Designing a nanobody against a bacterial Hsp20/alpha crystallin family protein

The target was a bacterial Hsp20/alpha crystallin family protein, or possibly one domain of it: MHPETIAEIEREIARLRRRHAALMREWPDARELVARWAAEATGLCWFVPLEDVVESDIDVEITSEVLVVRAERTWPEPAVLVGILPVPRGFDPEHAVIRFTRETLEVRVRRIHPGTT

The starting nanobody, numbered sequentially along its chain, was: QVQLVESGGGLVQTGDSLRLSCAASGRTFSNTNMGWFRQAPGKERELVAAIHRSGSTTYYADFAKGRFTISRDNAKNMLYLRMSSLKPEDTAVYYCAASEGVTLGFGIRKYDYWGQGTQVTVSS

All structures and binding outcomes described here were computed predictions, and none was measured.

The first design changed binder Phe106, in CDR3, to Lys. Owing to this change, the predicted complex weakened greatly. The phenyl ring had rested against target Glu55, Ile58 and Ile98, while its backbone hydrogen-bonded to that of Ile58. With lysine, the binder could not be placed reliably, probably because a flexible, charged side chain was a poor substitute for a ring beside the isoleucines.

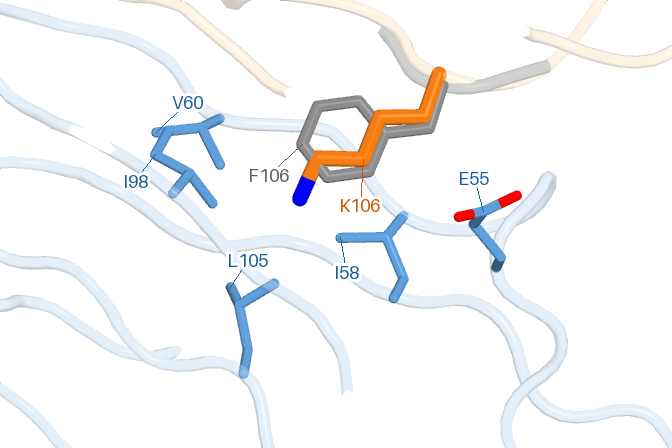
Binder Phe106 (gray) to Lys (orange), overlaid on the earlier pose, with target Glu55, Ile58, Val60, Ile98 and Leu105 (blue). Throughout, dashed lines are the polar contacts of just the one model drawn; some don't hold up in repeat predictions, and the text doesn't count them.

With Thr57 to Trp in place in CDR2, the binder was predicted to fall far short of the starting design. Threonine had nestled against target Ile62, Ala96 and Ile98 and hydrogen-bonded to the backbone from Glu94 to Ala96. No convincing complex emerged, which suggested that the bulky indole did not fit this space.

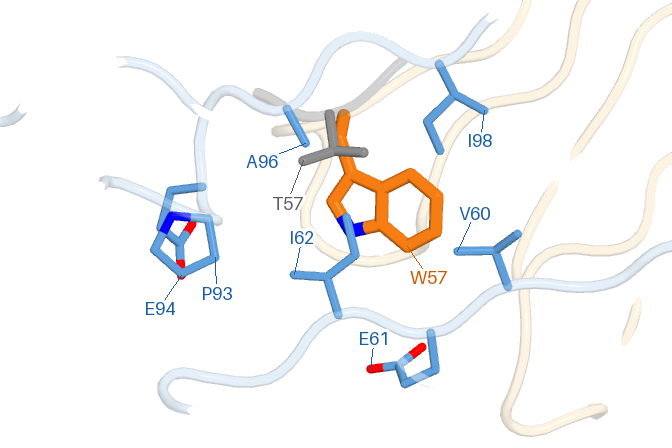
Binder Thr57 to Trp, with target Ile62, Pro93, Glu94, Ala96 and Ile98.

The predicted effect of binder Gly107 to Ser was strongly negative. This CDR3 glycine had only grazed target Ser56, yet the variant had no dependable binding arrangement. So slight a contact did not explain the loss.

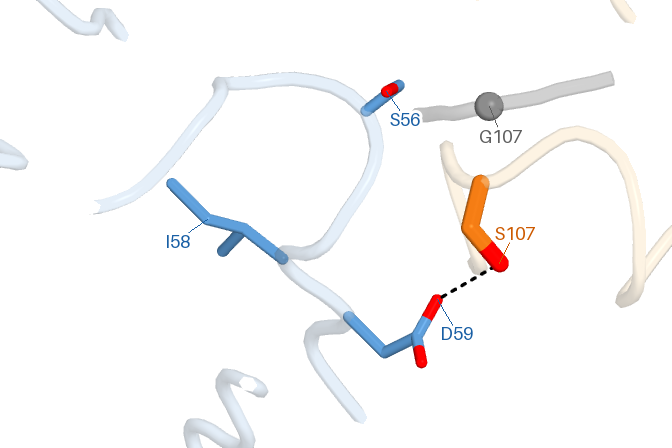
Binder Gly107 to Ser, with target Ser56, Ile58 and Asp59.

When binder Gly107 was changed to Arg instead, computed affinity declined steeply, and the binder's placement was again uncertain. Since a small polar residue and a long charged one both failed, the loop may have needed glycine itself, which can adopt backbone angles that other residues resist.

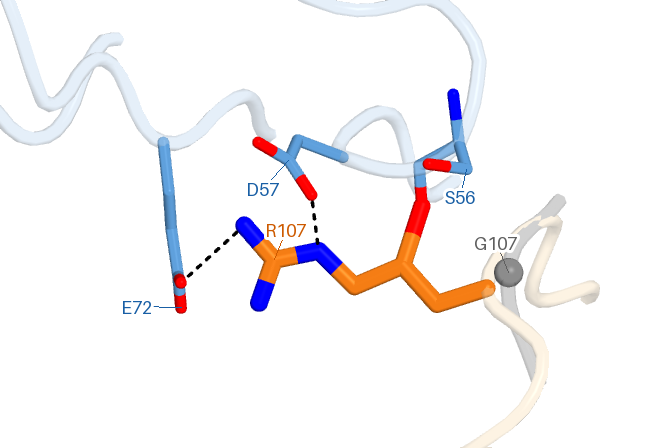
Binder Gly107 to Arg, with target Ser56, Asp57 and Glu72.

According to the prediction, binder Gly105 to Glu severely compromised binding. The glycine had lain in light contact with target Ile58 and Asp59, and the variant gave no trustworthy structure. A side chain here might have crowded or reshaped CDR3, with repulsion from Asp59 as a possible added cost.

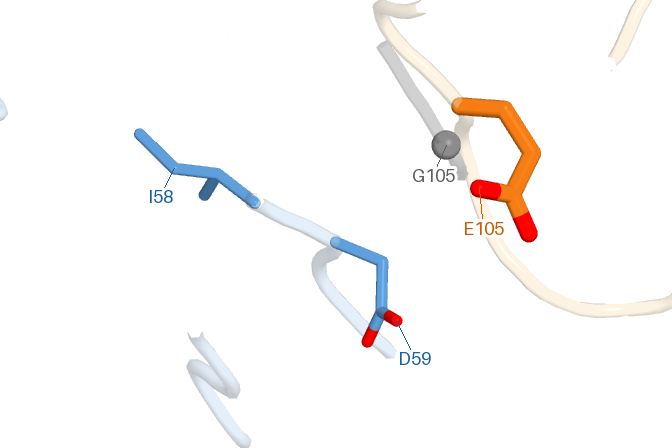
Binder Gly105 to Glu, with target Ile58 and Asp59.

Owing to a pair of binder changes, Val102 to Ala and Phe106 to Tyr, the modelled complex became much weaker and lacked a well-defined arrangement. Valine had leaned on target Glu61, and phenylalanine on Glu55, Ile58 and Ile98. Either shortening the former or adding a hydroxyl to the latter could have been responsible. The starting nanobody remained the working design.

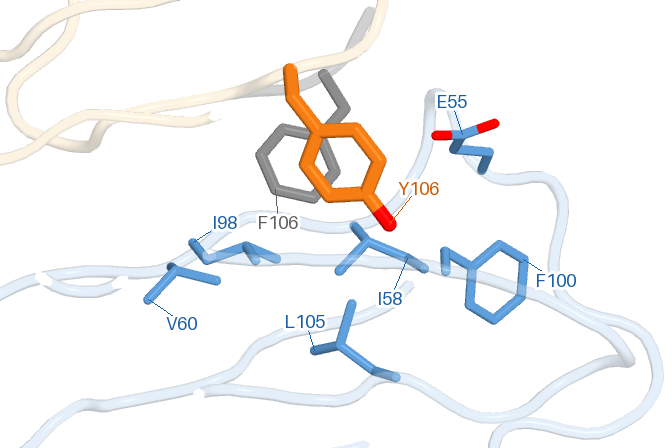
Binder Phe106 to Tyr, with target Glu55, Ile58, Val60, Ile98, Phe100 and Leu105.

With Ser56 to Gly in place in CDR2, the binder was predicted to outbind the working design. Serine had rested on target His95, whereas glycine made a backbone hydrogen bond with target Ala96. Binder Tyr60, in the framework, also gained a backbone bond with target Ile98, although binder Ser54 lost touch with target Glu94 and binder Val102 with target Glu61. Removing the side chain probably let CDR2 pair more fully with the target strand, as neighbors do in a beta sheet. Gly56 was carried forward.

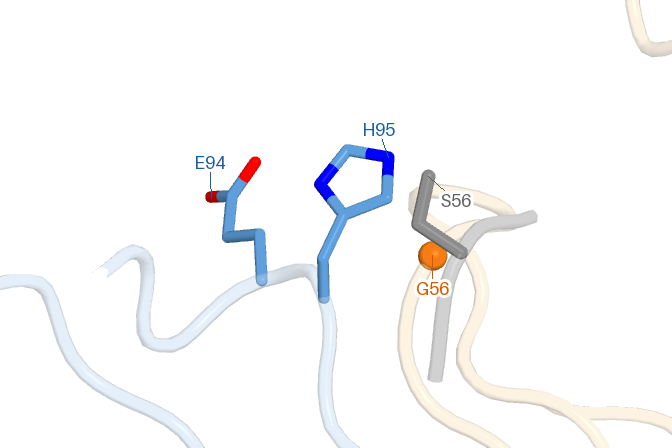
Binder Ser56 to Gly, with target Glu94 and His95.

The effect of binder Thr58 to Val on predicted binding was positive. Threonine had made backbone hydrogen bonds with target Ala96 and Ile98. Valine kept these and added contact with Val97 between them, while binder Val102 returned to target Glu61. Valine has nearly the shape of threonine, with a methyl in place of the hydroxyl, so it plausibly preserved the strand while giving Val97 a nonpolar partner. Val58 joined Gly56 in the working design.

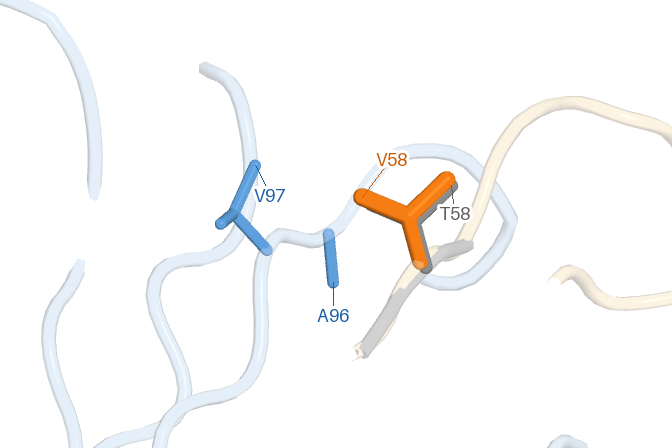
Binder Thr58 to Val, with target Ala96 and Val97.

For binder Thr57 to Val, computed affinity was about level with the working design. Valine still lay against target Ile62, Ala96 and Ile98 and also pressed on Glu94, but threonine's hydrogen bonds to the backbone of Pro93, Glu94 and Ala96 disappeared. Binder Val102 also left target Glu61. A compact, branched shape seemed to matter more here than the hydroxyl. The working design kept Thr57.

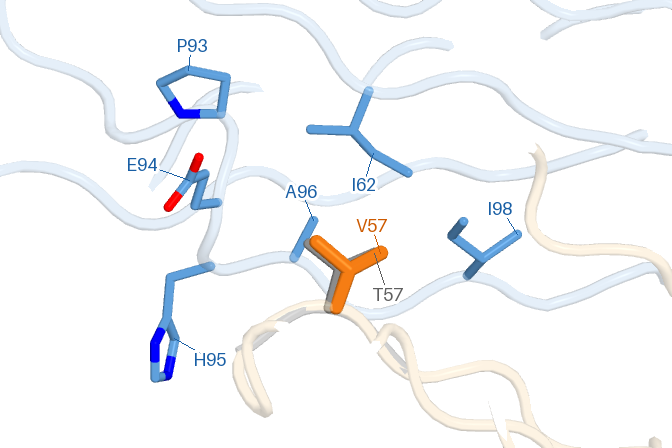
Binder Thr57 to Val, with target Ile62, Pro93, Glu94, His95, Ala96 and Ile98.

In the prediction, binder Lys110 to Arg appeared roughly neutral. Arginine preserved this CDR3 position's salt bridge with target Asp59 and added packing against it, while binder Thr103 lost its packing on Asp59 and binder Val102 its contact with target Glu61. Exchanging one positive side chain for another seemed merely to redistribute contacts, and Lys110 stayed.

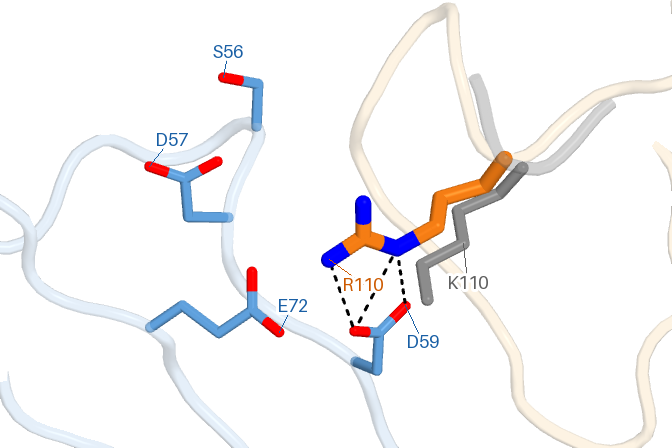
Binder Lys110 to Arg, with target Ser56, Asp57, Asp59 and Glu72.

After binder Gly101 to Ser, the modelled complex stayed about as strong as before. Neither residue touched the target consistently, and the contact between binder Val102 and target Glu61 lapsed without evident cost. Thus not every CDR3 glycine was sensitive to replacement. The change was not adopted.

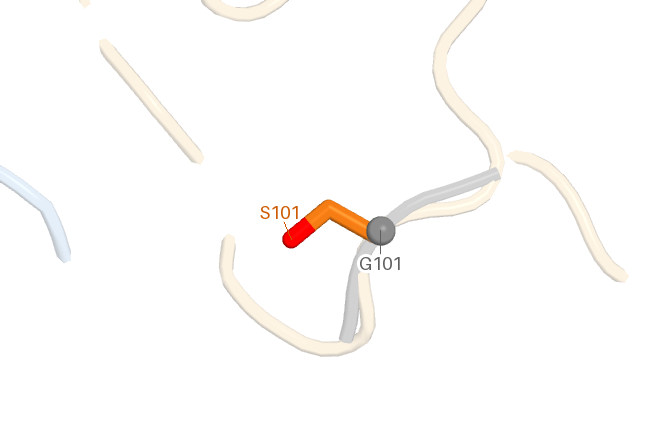
Binder Gly101 to Ser, with no target residue near enough to be drawn.

With Thr57 to Lys in place, the binder was predicted to perform far below the working design, and no reliable complex was found. Threonine had fitted against target Ile62, Ala96 and Ile98 while bonding to the nearby backbone. Valine had been tolerated where tryptophan and now lysine were not, which pointed to a snug site suited to small, uncharged side chains.

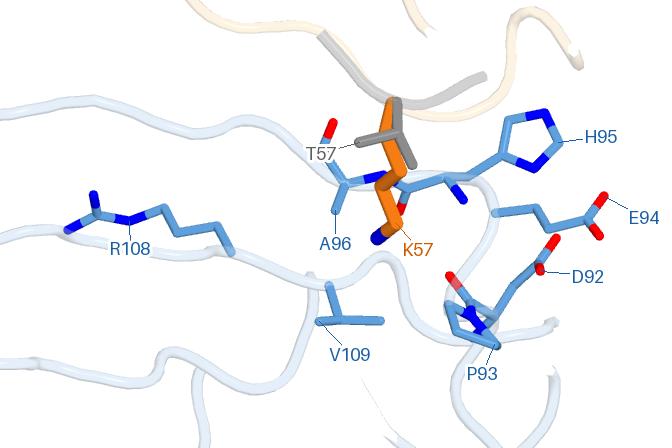
Binder Thr57 to Lys, overlaid on the earlier pose, with target Asp92, Pro93, Glu94, His95 and Ala96.

The effect of binder Gly105 to Val on modelled binding was sharply negative. Like glycine, valine only brushed target Ile58 and Asp59, but the neighboring binder Phe106 lost its backbone hydrogen bond with Ile58. Farther away, binder Tyr59 parted from target Phe100, and binder Tyr60 from target Val97. Because uncharged valine failed as glutamate had, charge alone was an unlikely explanation. More probably, a side chain here disturbed how the loop sat on the target.

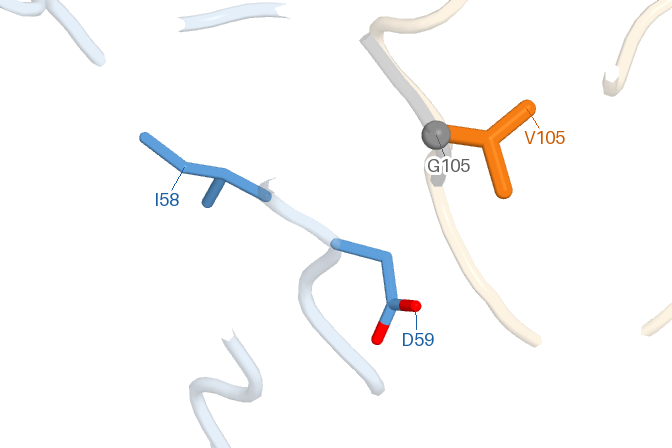
Binder Gly105 to Val, with target Ile58 and Asp59.

The next design combined binder Thr57 to Val with Lys110 to Tyr, and its computed affinity improved over the working design. Val57 again gave up threonine's hydrogen bonds and sat against target Ile62, Glu94, Ala96 and Ile98. Tyr110 replaced the salt bridge to target Asp59 with a hydrogen bond and lay against both Ile58 and Asp59. Binder Thr103 gained hydrogen bonds to Asp59 and the backbone of target Val60, and binder Phe106 reached Val60 too, while binder Val102 and Thr103 withdrew from target Glu61.

Val57 alone had been neutral on the same background, so the gain probably came from Tyr110, by itself or in concert with valine. Its ring offered a broad packing surface while its hydroxyl could still serve a polar partner. Both changes entered the working design.

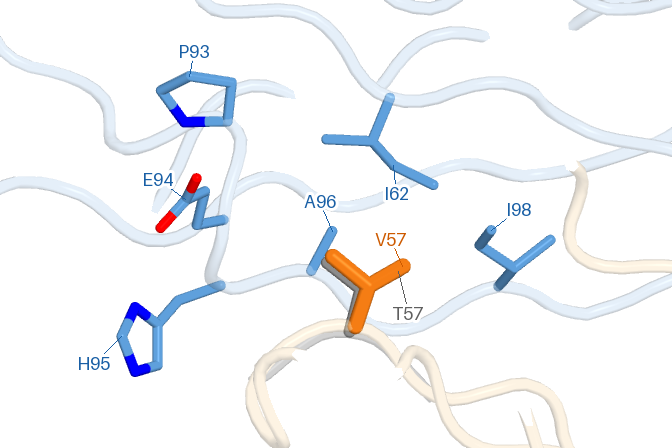
Binder Thr57 to Val in the paired design, with target Ile62, Pro93, Glu94, His95, Ala96 and Ile98.

According to the prediction, binder Tyr59 to Phe together with Tyr110 to Ile badly compromised binding. Phe59 retained contact with target Glu55, Ile98, Arg99 and Phe100 but lacked the hydrogen bond to Glu55. Ile110 scarcely reached target Asp59, losing tyrosine's packing and hydrogen bond. Binder Thr103 also lost its bonds to target Asp59 and Val60, and binder Arg109 its salt bridge with target Glu72. The loss of polar contacts was a likely cause, but the blame could not be divided between the changes, and neither was kept.

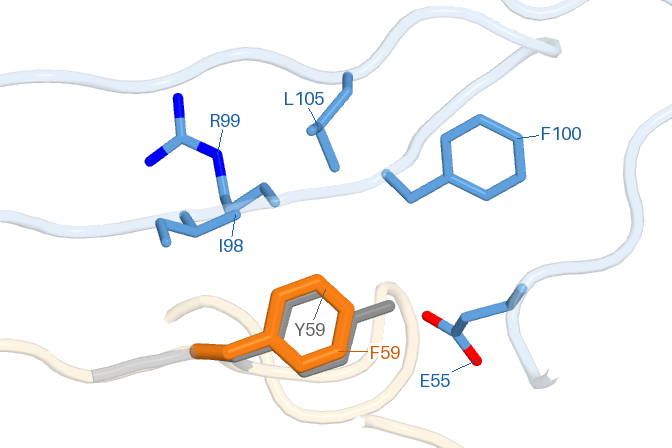
Binder Tyr59 to Phe, with target Glu55, Ile98, Arg99, Phe100 and Leu105.

Owing to binder Gly56 to Ile, the predicted complex weakened greatly. Isoleucine touched target Glu94 and His95, but glycine's backbone hydrogen bond with Ala96 was gone, and binder Val57 no longer met target Ile98. As with the original serine, side-chain contact here seemed to come at the expense of strand pairing. Gly56 stayed.

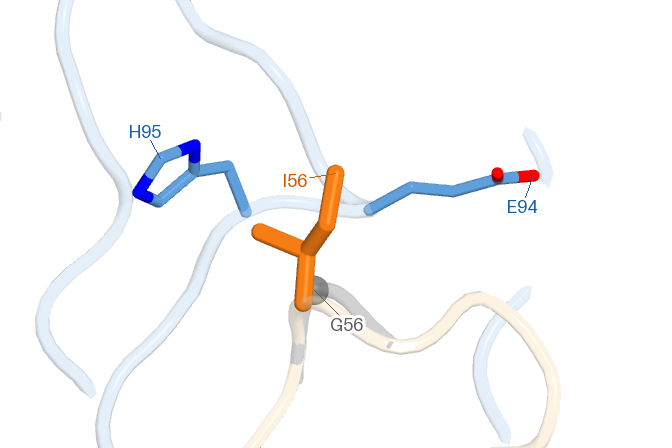
Binder Gly56 to Ile, with target Glu94 and His95.

With Phe106 to Arg and Arg109 to Asn in place, the binder was predicted to trail far behind the working design and could not be positioned with confidence. Phe106 had contacted target Glu55, Ile58, Val60 and Ile98, and Arg109 had formed salt bridges with target Asp57 and Glu72. The earlier lysine result made a charge at position 106 suspect, but removing the partner of those acidic residues could also have contributed.

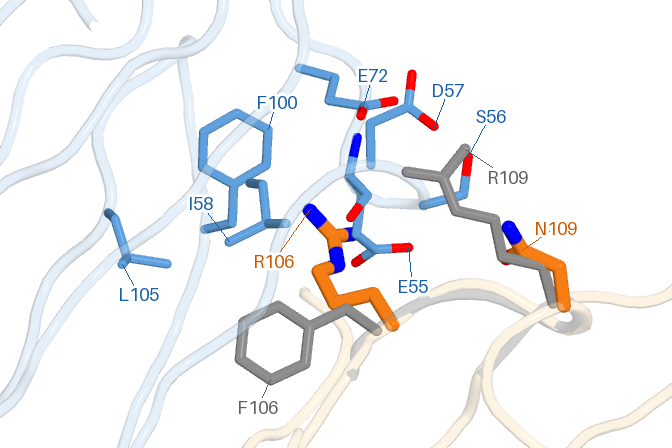
Binder Phe106 to Arg and Arg109 to Asn, overlaid on the earlier pose, with target Glu55, Asp57, Ile58, Glu72 and Phe100.

The best design overall carried Ser56 to Gly, Thr57 to Val, Thr58 to Val and Lys110 to Tyr. It had a confidently modelled interface and was predicted to bind far better than the starting nanobody. Its sequence was: QVQLVESGGGLVQTGDSLRLSCAASGRTFSNTNMGWFRQAPGKERELVAAIHRSGGVVYYADFAKGRFTISRDNAKNMLYLRMSSLKPEDTAVYYCAASEGVTLGFGIRYYDYWGQGTQVTVSS

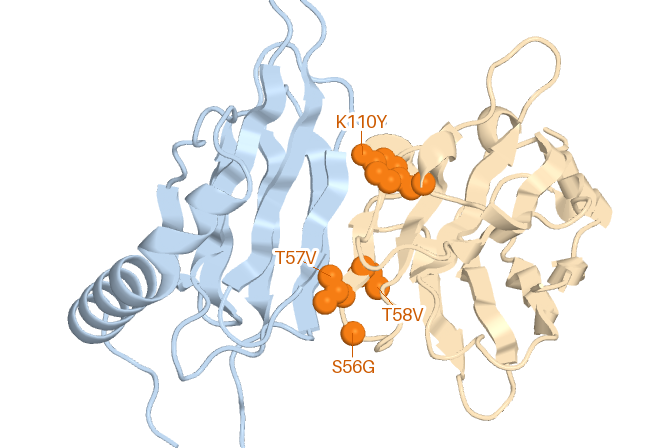
The whole final complex, with the target pale blue, the binder pale orange and the side chains that differ from the start as orange spheres.

Taken together, the predictions favored a binder that paired its backbone with two target strands. Along the first, binder Gly56, Val58 and Tyr60 bonded to target Ala96 and Ile98. Position 56 did best as glycine, position 57 needed a compact threonine or valine beside target Ile62, and position 58 preferred valine against target Val97. Binder Tyr59 supplied an aromatic ring and a hydrogen bond to target Glu55, although its hydroxyl was never tested alone.

Along the second strand, binder Leu104 and Phe106 paired with target Val60 and Ile58, with the phenyl ring covering a largely hydrophobic patch. The target's acidic residues were met by binder Thr103 and Tyr110 at Asp59 and by binder Arg109 at Asp57 and Glu72, whereas contact with target Glu61 appeared dispensable. The predictions argued against replacing binder Gly105 or Gly107, putting bulk at 56 or a large or charged residue at 57, placing a positive charge at 106, or exchanging both Tyr59 and Tyr110 for purely nonpolar side chains.